# Designing a minibinder for an anti-sigma factor antagonist

The target is the anti-sigma factor antagonist from Nonomuraea terrae.

Target sequence: MCQIRPSRSEWGAWGMDKHDQPQSLQFATHSAAWGAVLALRGSLDYETSARLGVALERMLGQHDLSTVVLDLSELEFCDSSGIGALAMAWKRMRRDGRHLALAGAHGLCGRALQRTGLHQVFAQYPTLAEADAALSARR

Starting binder sequence: MRELLSFFRKLFRESPPSEYKILFNILYEFVGERFPDEIREIAEEKYEKAQSPDADPETIAALFDELYDIARRYLDQ

Computed backbone of the complex, before any changes:
């Protein structure tokens, strides 16, 4: 079971514009036996939402993955643009025959997922640890 | 803003009718966050119609197109 949260040194800004500021979106990746984790930190919003698609495409291009977990536990802000980005990621993964799940959705992001009904289309886990346990058991 | 509206429209057009309400709700949230009160009021009226248990997918698609068109025209003025 993955118990280790990415350290600050593991967080990257790949896909970021050079002009990005505090409250930008950062990503970290982790391999797992069942696939990979794409962890998000900061804000998934109007200014950053396109970067999720770029990050996901990059991860999928470098690995032959059937399952990705988006770890939202360090996502501090999410608006409708962010929810749109999550919906787009979900549909892209489904189109490609891959699975996308969420871990740690909370606060503004969790409420927005619920308000839009988008929470219904994801496998969701309260924590990354629980996602890892569930997905490891299914292999 | 125009790019995100285009993305929402594309997402809607590529989706089966079973997903229309979710996608409409996302557009509604975007309009509520980024547009003036007069546009938001129109969005509220369409939202209430879209949430009706009797709204079929064709009705929701029409409401989506109407809201998209109003938002697009506002940005193009």
């Amino acid at each position: 079971m993955c118990q280790i949260r990415p350290s600050r040194s593991e967080w990257g800004a790949w896909g970021m514009d050079k002009h990005d500021q505090p409250q930008s979106l950062q990503f970290a990746t982790h391999s797992a036996a069942w696939g990979a984790v794409l962890a998000l930190r900061g804000s998934l919003d109007y200014e950053t939402s396109a970067r999720l698609g770029v990050a996901l495409e990059r991860m999928l291009g470098q690995h032959d993955l059937s399952t990705v977990v988006l770890d939202l536990s360090e996502l501090e802000f999410c608006d409708s643009s962010g929810i749109g980005a999550l919906a787009m990621a979900w549909k892209r993964m489904r189109r490609d025959g891959r699975h996308l799940a969420l871990a740690g959705a909370h606060g503004l992001c969790g409420r927005a997922l619920q308000r839009t009904g988008l929470h219904q289309v994801f496998a969701q886990y309260p924590t990354l640890a629980e996602a890892d346990a569930a997905l490891s058991a299914r292999r | 803003m125009r790019e995100l509206l285009s993305f929402f429209r594309k997402l809607f057009r590529e989706s089966p009718p079973s997903e229309y309400k979710i996608l409409f709700n996302i557009l509604y949230e975007f309009v509520g966050e980024r547009f003036p009160d007069e546009i938001r009021e129109i969005a509220e009226e369409k939202y209430e119609k879209a949430q009706s248990p009797d709204a079929d997918p064709e009705t929701i698609a029409a409401l989506f197109d109407e809201l998209y068109d109003i938002a697009r025209r506002y940005l193009d003025q």

Every structure and binding outcome here comes from computation rather than experiment.

## Mutant 1

Is the binder with E19V and E33K predicted to improve on the starting design?

Result: No, it is a large step backward. Binder Glu19 originally forms salt bridges with target Lys91 and Arg94, while binder Glu33 hydrogen-bonds to target Ser80. Removing both carboxylates probably disrupts these links, but the mutant cannot be placed reliably on the target.

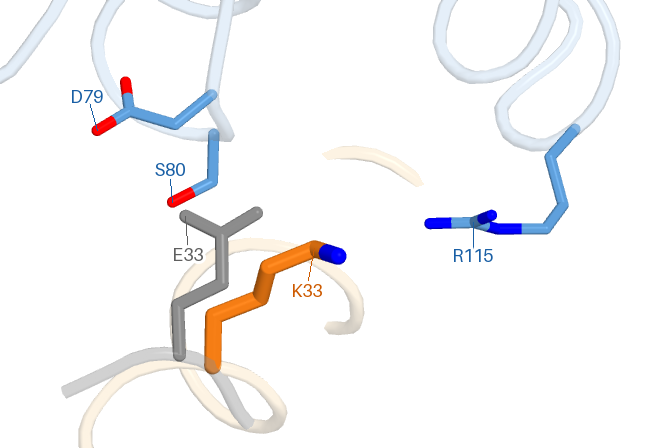
E33K is shown with target Asp79, Ser80 and Arg115, the old side chain in gray, the new in orange and target residues in blue. In every panel, a dashed line is a polar contact in that particular model; the description keeps to bonds found in a majority of the models.

## Mutant 2

True or false: with L11F and E33Q, predicted binding falls below that of the starting design.

Result: True, far below. Before the change, binder Leu11 rests against target Lys91, and binder Glu33 hydrogen-bonds to the backbone and side chain of target Ser80. No trustworthy complex emerges, so added bulk and lost charge both remain possible causes.

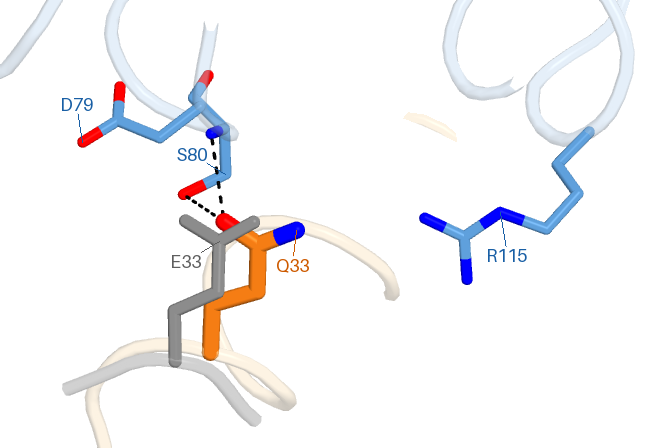
E33Q with target Asp79, Ser80 and Arg115.

## Mutant 3

Do I22V and R34Y improve predicted recognition of the target?

Result: No, it worsens. Binder Ile22 originally lies against target Gly117 and Leu118, while binder Arg34 touches target Tyr46 and pairs with Asp79. The mutant's position is uncertain, and neither substitution can be singled out.

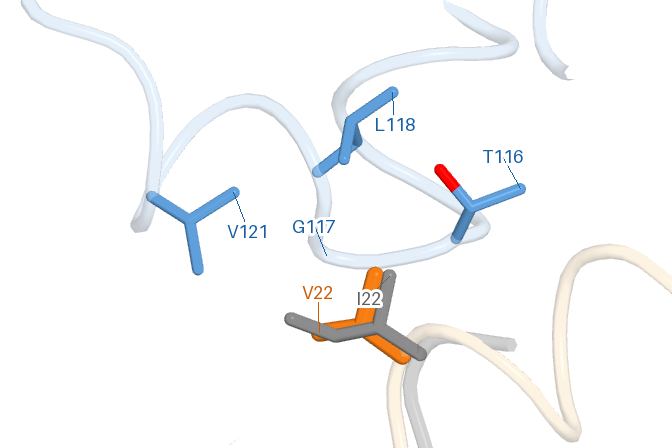
I22V with target Thr116, Gly117, Leu118 and Val121.

## Mutant 4

Is the mutant with E19Q and I22Q worth pursuing?

Result: No, it is predicted to bind far worse. Glutamine cannot form binder Glu19's salt bridges, and at binder position 22 it would put a polar group by the target's nonpolar Leu118. Either could hurt, though there is no dependable structure to check.

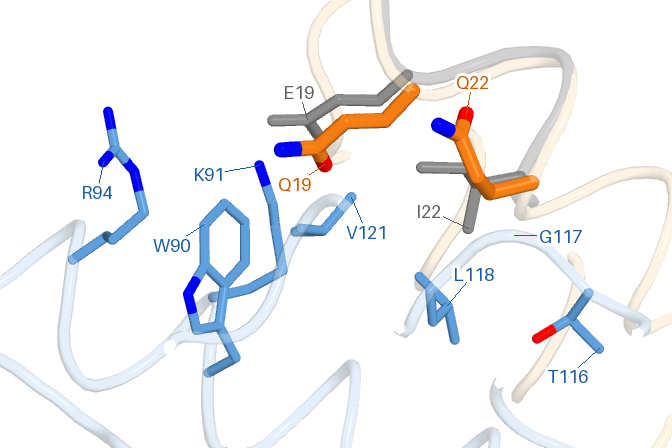
E19Q and I22Q with target Trp90, Lys91, Arg94, Gly117 and Leu118.

## Mutant 5

If F7Q were adopted, would it be worth keeping?

Result: Yes, predicted binding improves greatly, making this the best design so far. Binder Gln7 touches target Met88, as phenylalanine did. Binder Phe8 and Leu11 gain contacts with target Gly84 and Ala87, respectively, although binder Arg34 loses its salt bridge to target Asp79. Removing the bulky ring may let the binder's first helix settle closer. F7Q is carried forward.

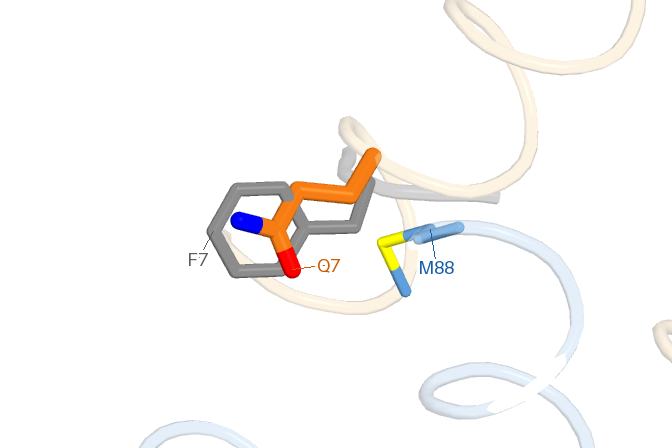
F7Q with target Met88.

## Mutant 6

Is S15Y predicted to improve on the best design so far?

Result: No, it is a major setback. Binder Ser15 hydrogen-bonds to target Lys91. Tyrosine instead leans on target Trp90 and Lys91 and bonds to the backbone of Ala87, while binder Glu19 loses its salt bridge to that lysine. The ring may disturb polar links worth more than its new contacts.

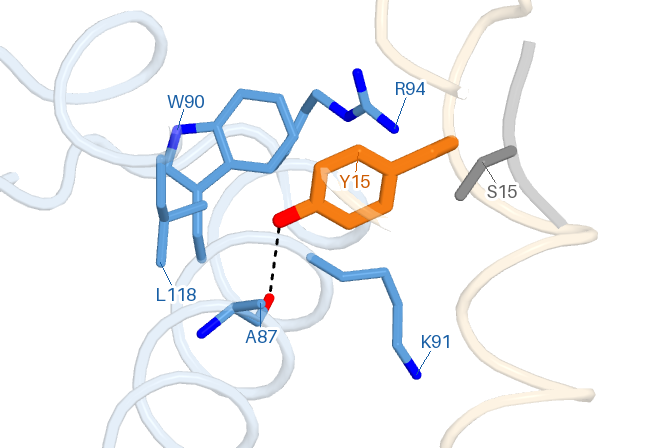
S15Y with target Ala87, Trp90 and Lys91.

## Mutant 7

True or false: with L11Y and E29N, predicted binding is weaker than in the best design so far.

Result: True, much weaker. Binder Tyr11 keeps target Met88 and Lys91 but loses Ala87. Binder Asn29 replaces the salt bridge to target Arg115 with a hydrogen bond, and binder Glu33 now pairs with that arginine. Binder Phe30 lets go of target Tyr46 and Ser80, suggesting a wider shift.

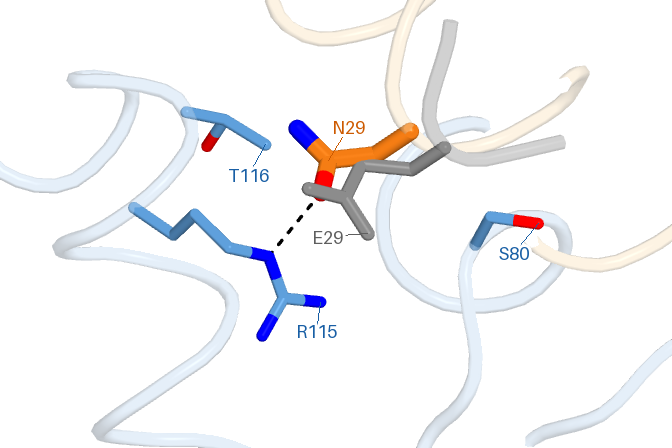
E29N with target Ser80, Arg115 and Thr116.

## Mutant 8

Do K10S and I22P improve predicted recognition of the target?

Result: Yes, it improves, and both join F7Q in the best design so far. Binder position 10 has no lasting target contact before or after. Binder Pro22 stays against target Gly117 and Leu118, while binder Ile26 trades target Thr116 for Gly84 and Leu118, and binder Phe8 leaves target Gly84. Proline, often tolerated early in a helix, may adjust how the second helix sits, but neither substitution is tested alone.

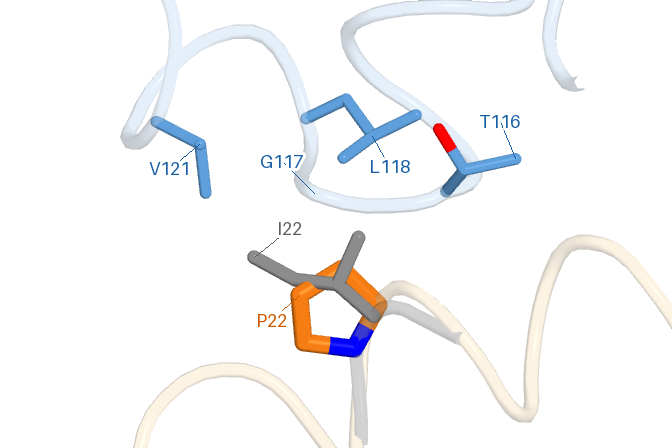
I22P with target Thr116, Gly117, Leu118 and Val121.

## Mutant 9

Is the mutant with L4Q and R34E worth pursuing?

Result: No, its computed binding is far worse. Binder Leu4 and Arg34 both touch target Tyr46, and neither replacement does. Binder Gln4 retains target Ser81, while binder Glu34 brings negative charge near target Asp79. Lost packing and repulsion may both contribute.

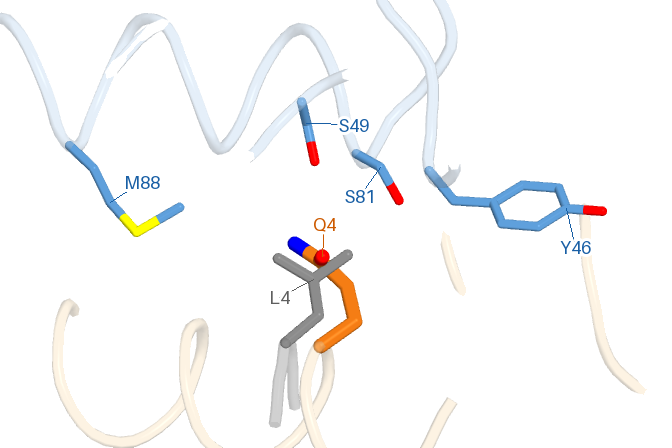
L4Q with target Tyr46, Ser49, Ser81 and Met88.

## Mutant 10

If E33D were adopted, would it be worth keeping?

Result: No, predicted binding declines. Binder Asp33 preserves the hydrogen bonds to target Ser80 and remains near target Asp79, but no longer nestles against the serine. With charge unchanged, glutamate's extra length appears useful.

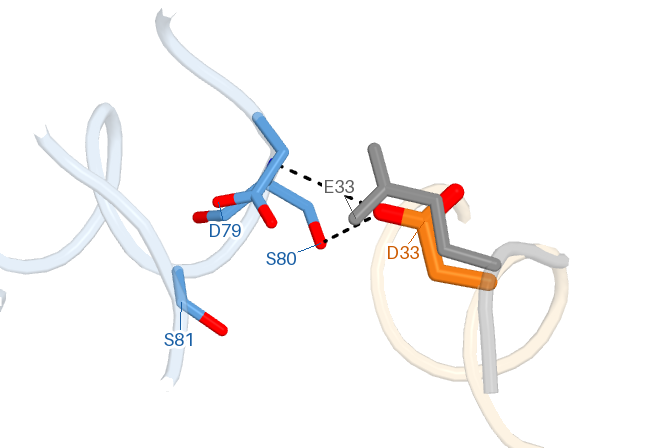
E33D with target Asp79, Ser80 and Ser81.

## Mutant 11

Are E29P and F30M together predicted to improve on the best design so far?

Result: No, they are a large step backward. Binder Glu29 ordinarily pairs with target Arg115, and binder Phe30 meets target Tyr46 and Ser80. Proline this deep in the second helix may distort it, but the mutant has no reliable bound arrangement to confirm this.

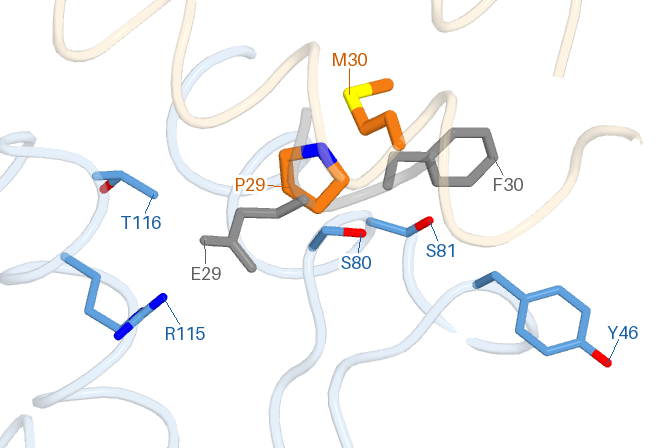
E29P and F30M with target Tyr46, Ser80 and Arg115.

## Mutant 12

True or false: with E14P and F30I, predicted binding falls below that of the best design so far.

Result: True, by a wide margin. Binder Pro14 loses glutamate's salt bridge to target Arg95 and may unsettle the first helix, where binder Gln7 leaves target Met88. Binder Ile30 sits against target Ser80 and Ser81 instead of Tyr46. Either substitution could be responsible.

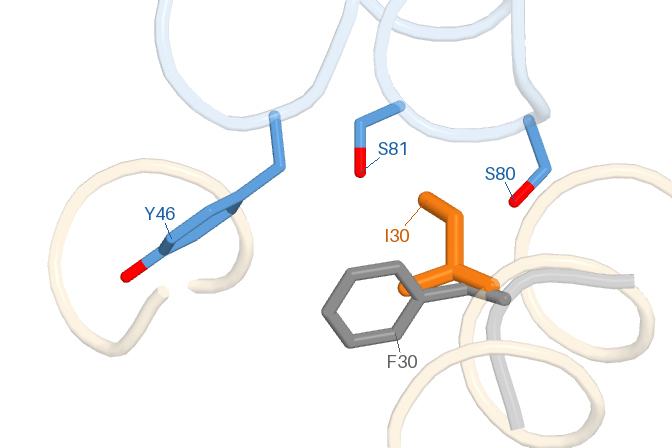
F30I with target Tyr46, Ser80 and Ser81.

## Mutant 13

Does E29L improve predicted recognition of the target?

Result: No, it is essentially unaffected, and the binder keeps Glu29. Leucine gives up the packing and salt bridge with target Arg115 and only grazes target Ser80 and Thr116. That salt bridge therefore seems dispensable.

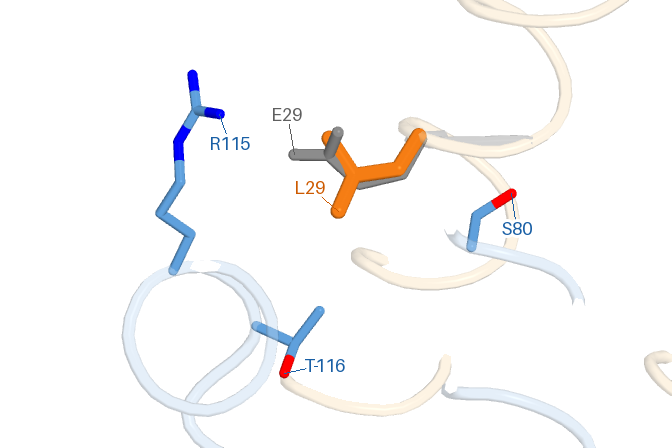
E29L with target Ser80, Arg115 and Thr116.

## Mutant 14

Is the E33L mutant worth pursuing?

Result: No, it is expected to bind far worse. Leucine removes a negative charge near target Asp79, but its side chain cannot hydrogen-bond to target Ser80. Those bonds probably outweigh any repulsion, although the mutant's placement is unresolved.

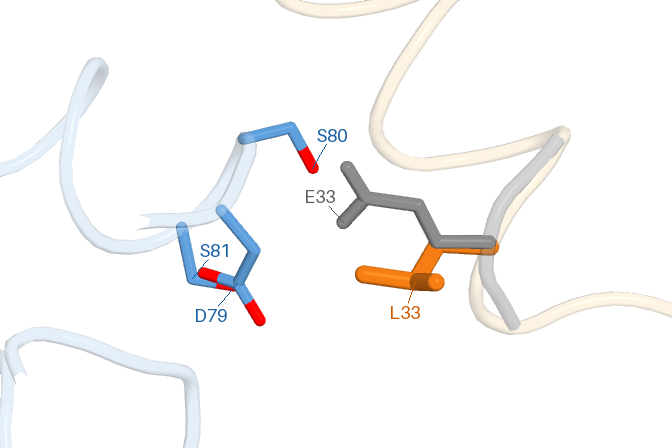
E33L with target Asp79, Ser80 and Ser81.

## Mutant 15

If A61S were adopted, would it be worth keeping?

Result: Not especially; predicted binding barely changes, so alanine stays. Position 61 lies in the binder's fourth helix, where neither side chain consistently reaches the target.

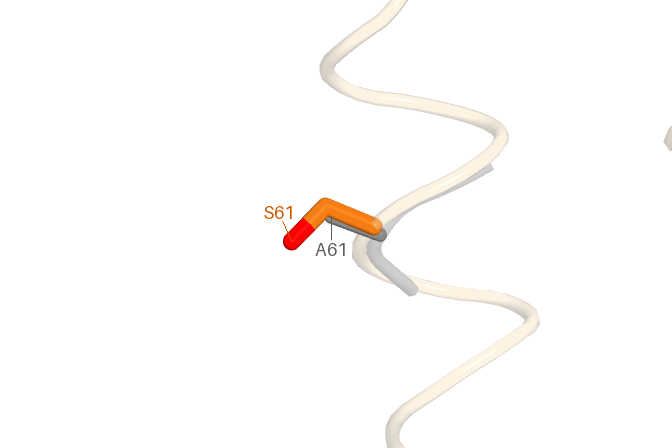
A61S, with no target residue near enough to draw.

## Mutant 16

Is E29T predicted to improve on the best design so far?

Result: No, it is a step backward. Binder Thr29 touches target Ser80 instead of Arg115. Leucine loses the same salt bridge without penalty, so a likelier cause is threonine's branching next to the backbone, which suits helices poorly.

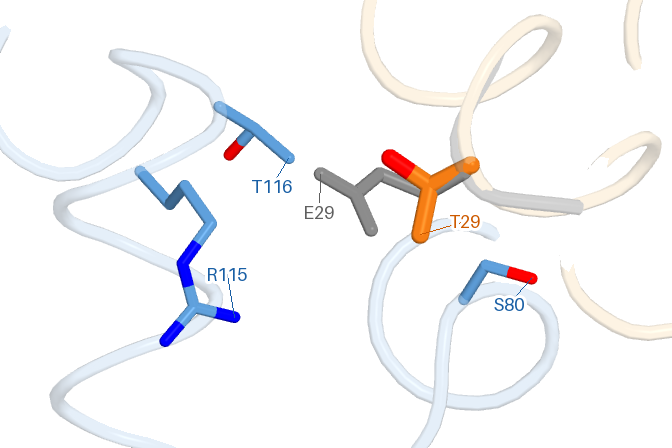
E29T with target Ser80, Arg115 and Thr116.

## Mutant 17

True or false: with K49I, predicted binding is weaker than in the best design so far.

Result: False; it is about equal, and lysine is retained. Neither residue at this site in the binder's third helix keeps contact with the target, which probably explains the indifference.

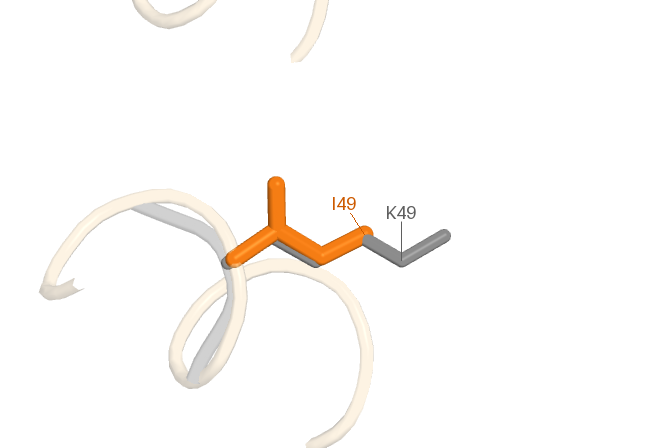
K49I, with no target residue near enough to draw.

## Mutant 18

Does R34I improve predicted recognition of the target?

Result: No, it worsens sharply. Binder Arg34 lies against target Tyr46, whereas isoleucine finds no stable partner. Binder Leu4 and Phe30 also lose that tyrosine, suggesting that arginine's long side chain helps hold this cluster together.

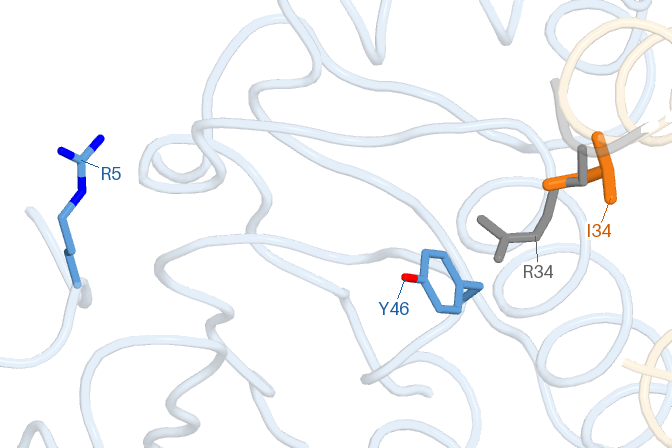
R34I with target Arg5 and Tyr46.

## Mutant 19

Is the mutant with L11F and E14R worth pursuing?

Result: No, its modelled binding is far worse. Binder Phe11 keeps leucine's contacts with target Ala87, Met88 and Lys91, but binder Arg14 replaces a salt bridge with positive charge beside target Arg95. Repulsion is a plausible cause, though the larger ring may contribute.

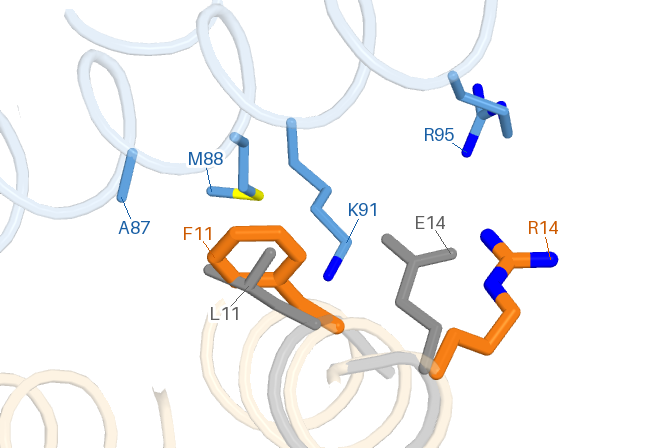
L11F and E14R with target Ala87, Met88, Lys91 and Arg95.

## What this target wants from a binder

The best design overall is mutant 8, carrying F7Q, K10S and I22P, and it is predicted to bind far better than the start.

Final sequence: MRELLSQFRSLFRESPPSEYKPLFNILYEFVGERFPDEIREIAEEKYEKAQSPDADPETIAALFDELYDIARRYLDQ

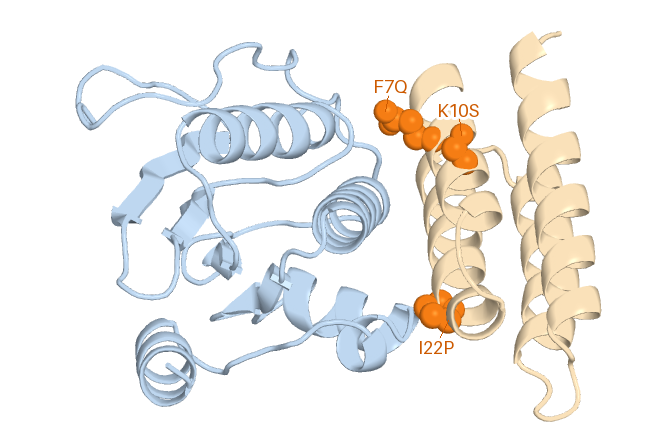
The final complex, with the target pale blue, the binder pale orange and the side chains changed from the start as orange spheres.

The predictions favor an interface carried by the binder's first two helices. Binder Met1, Leu4, Phe30 and Arg34 surround target Tyr46 with nonpolar or long side chains. Binder Leu11 covers target Ala87, Met88 and Lys91, while the nonpolar binder residues Pro22 and Ile26 meet target Leu118. At binder position 7, glutamine is strongly preferred to phenylalanine.

Among polar contacts, the predictions favor glutamate at binder position 33, with the reach to both touch and hydrogen-bond target Ser80, and a small serine at binder position 15 beside target Lys91. Acidic binder residues 14 and 19 complement target Lys91, Arg94 and Arg95, although the evidence for them comes only from paired substitutions. Binder position 29 accepts glutamate or leucine, both comfortable in helices.

The predictions argue against giving the binder tyrosine at 15, threonine at 29, aspartate or leucine at 33, or isoleucine at 34. Less certainly, they disfavor aromatic rings at 11, prolines at 14 or 29, and charge reversals at 14, 33 or 34.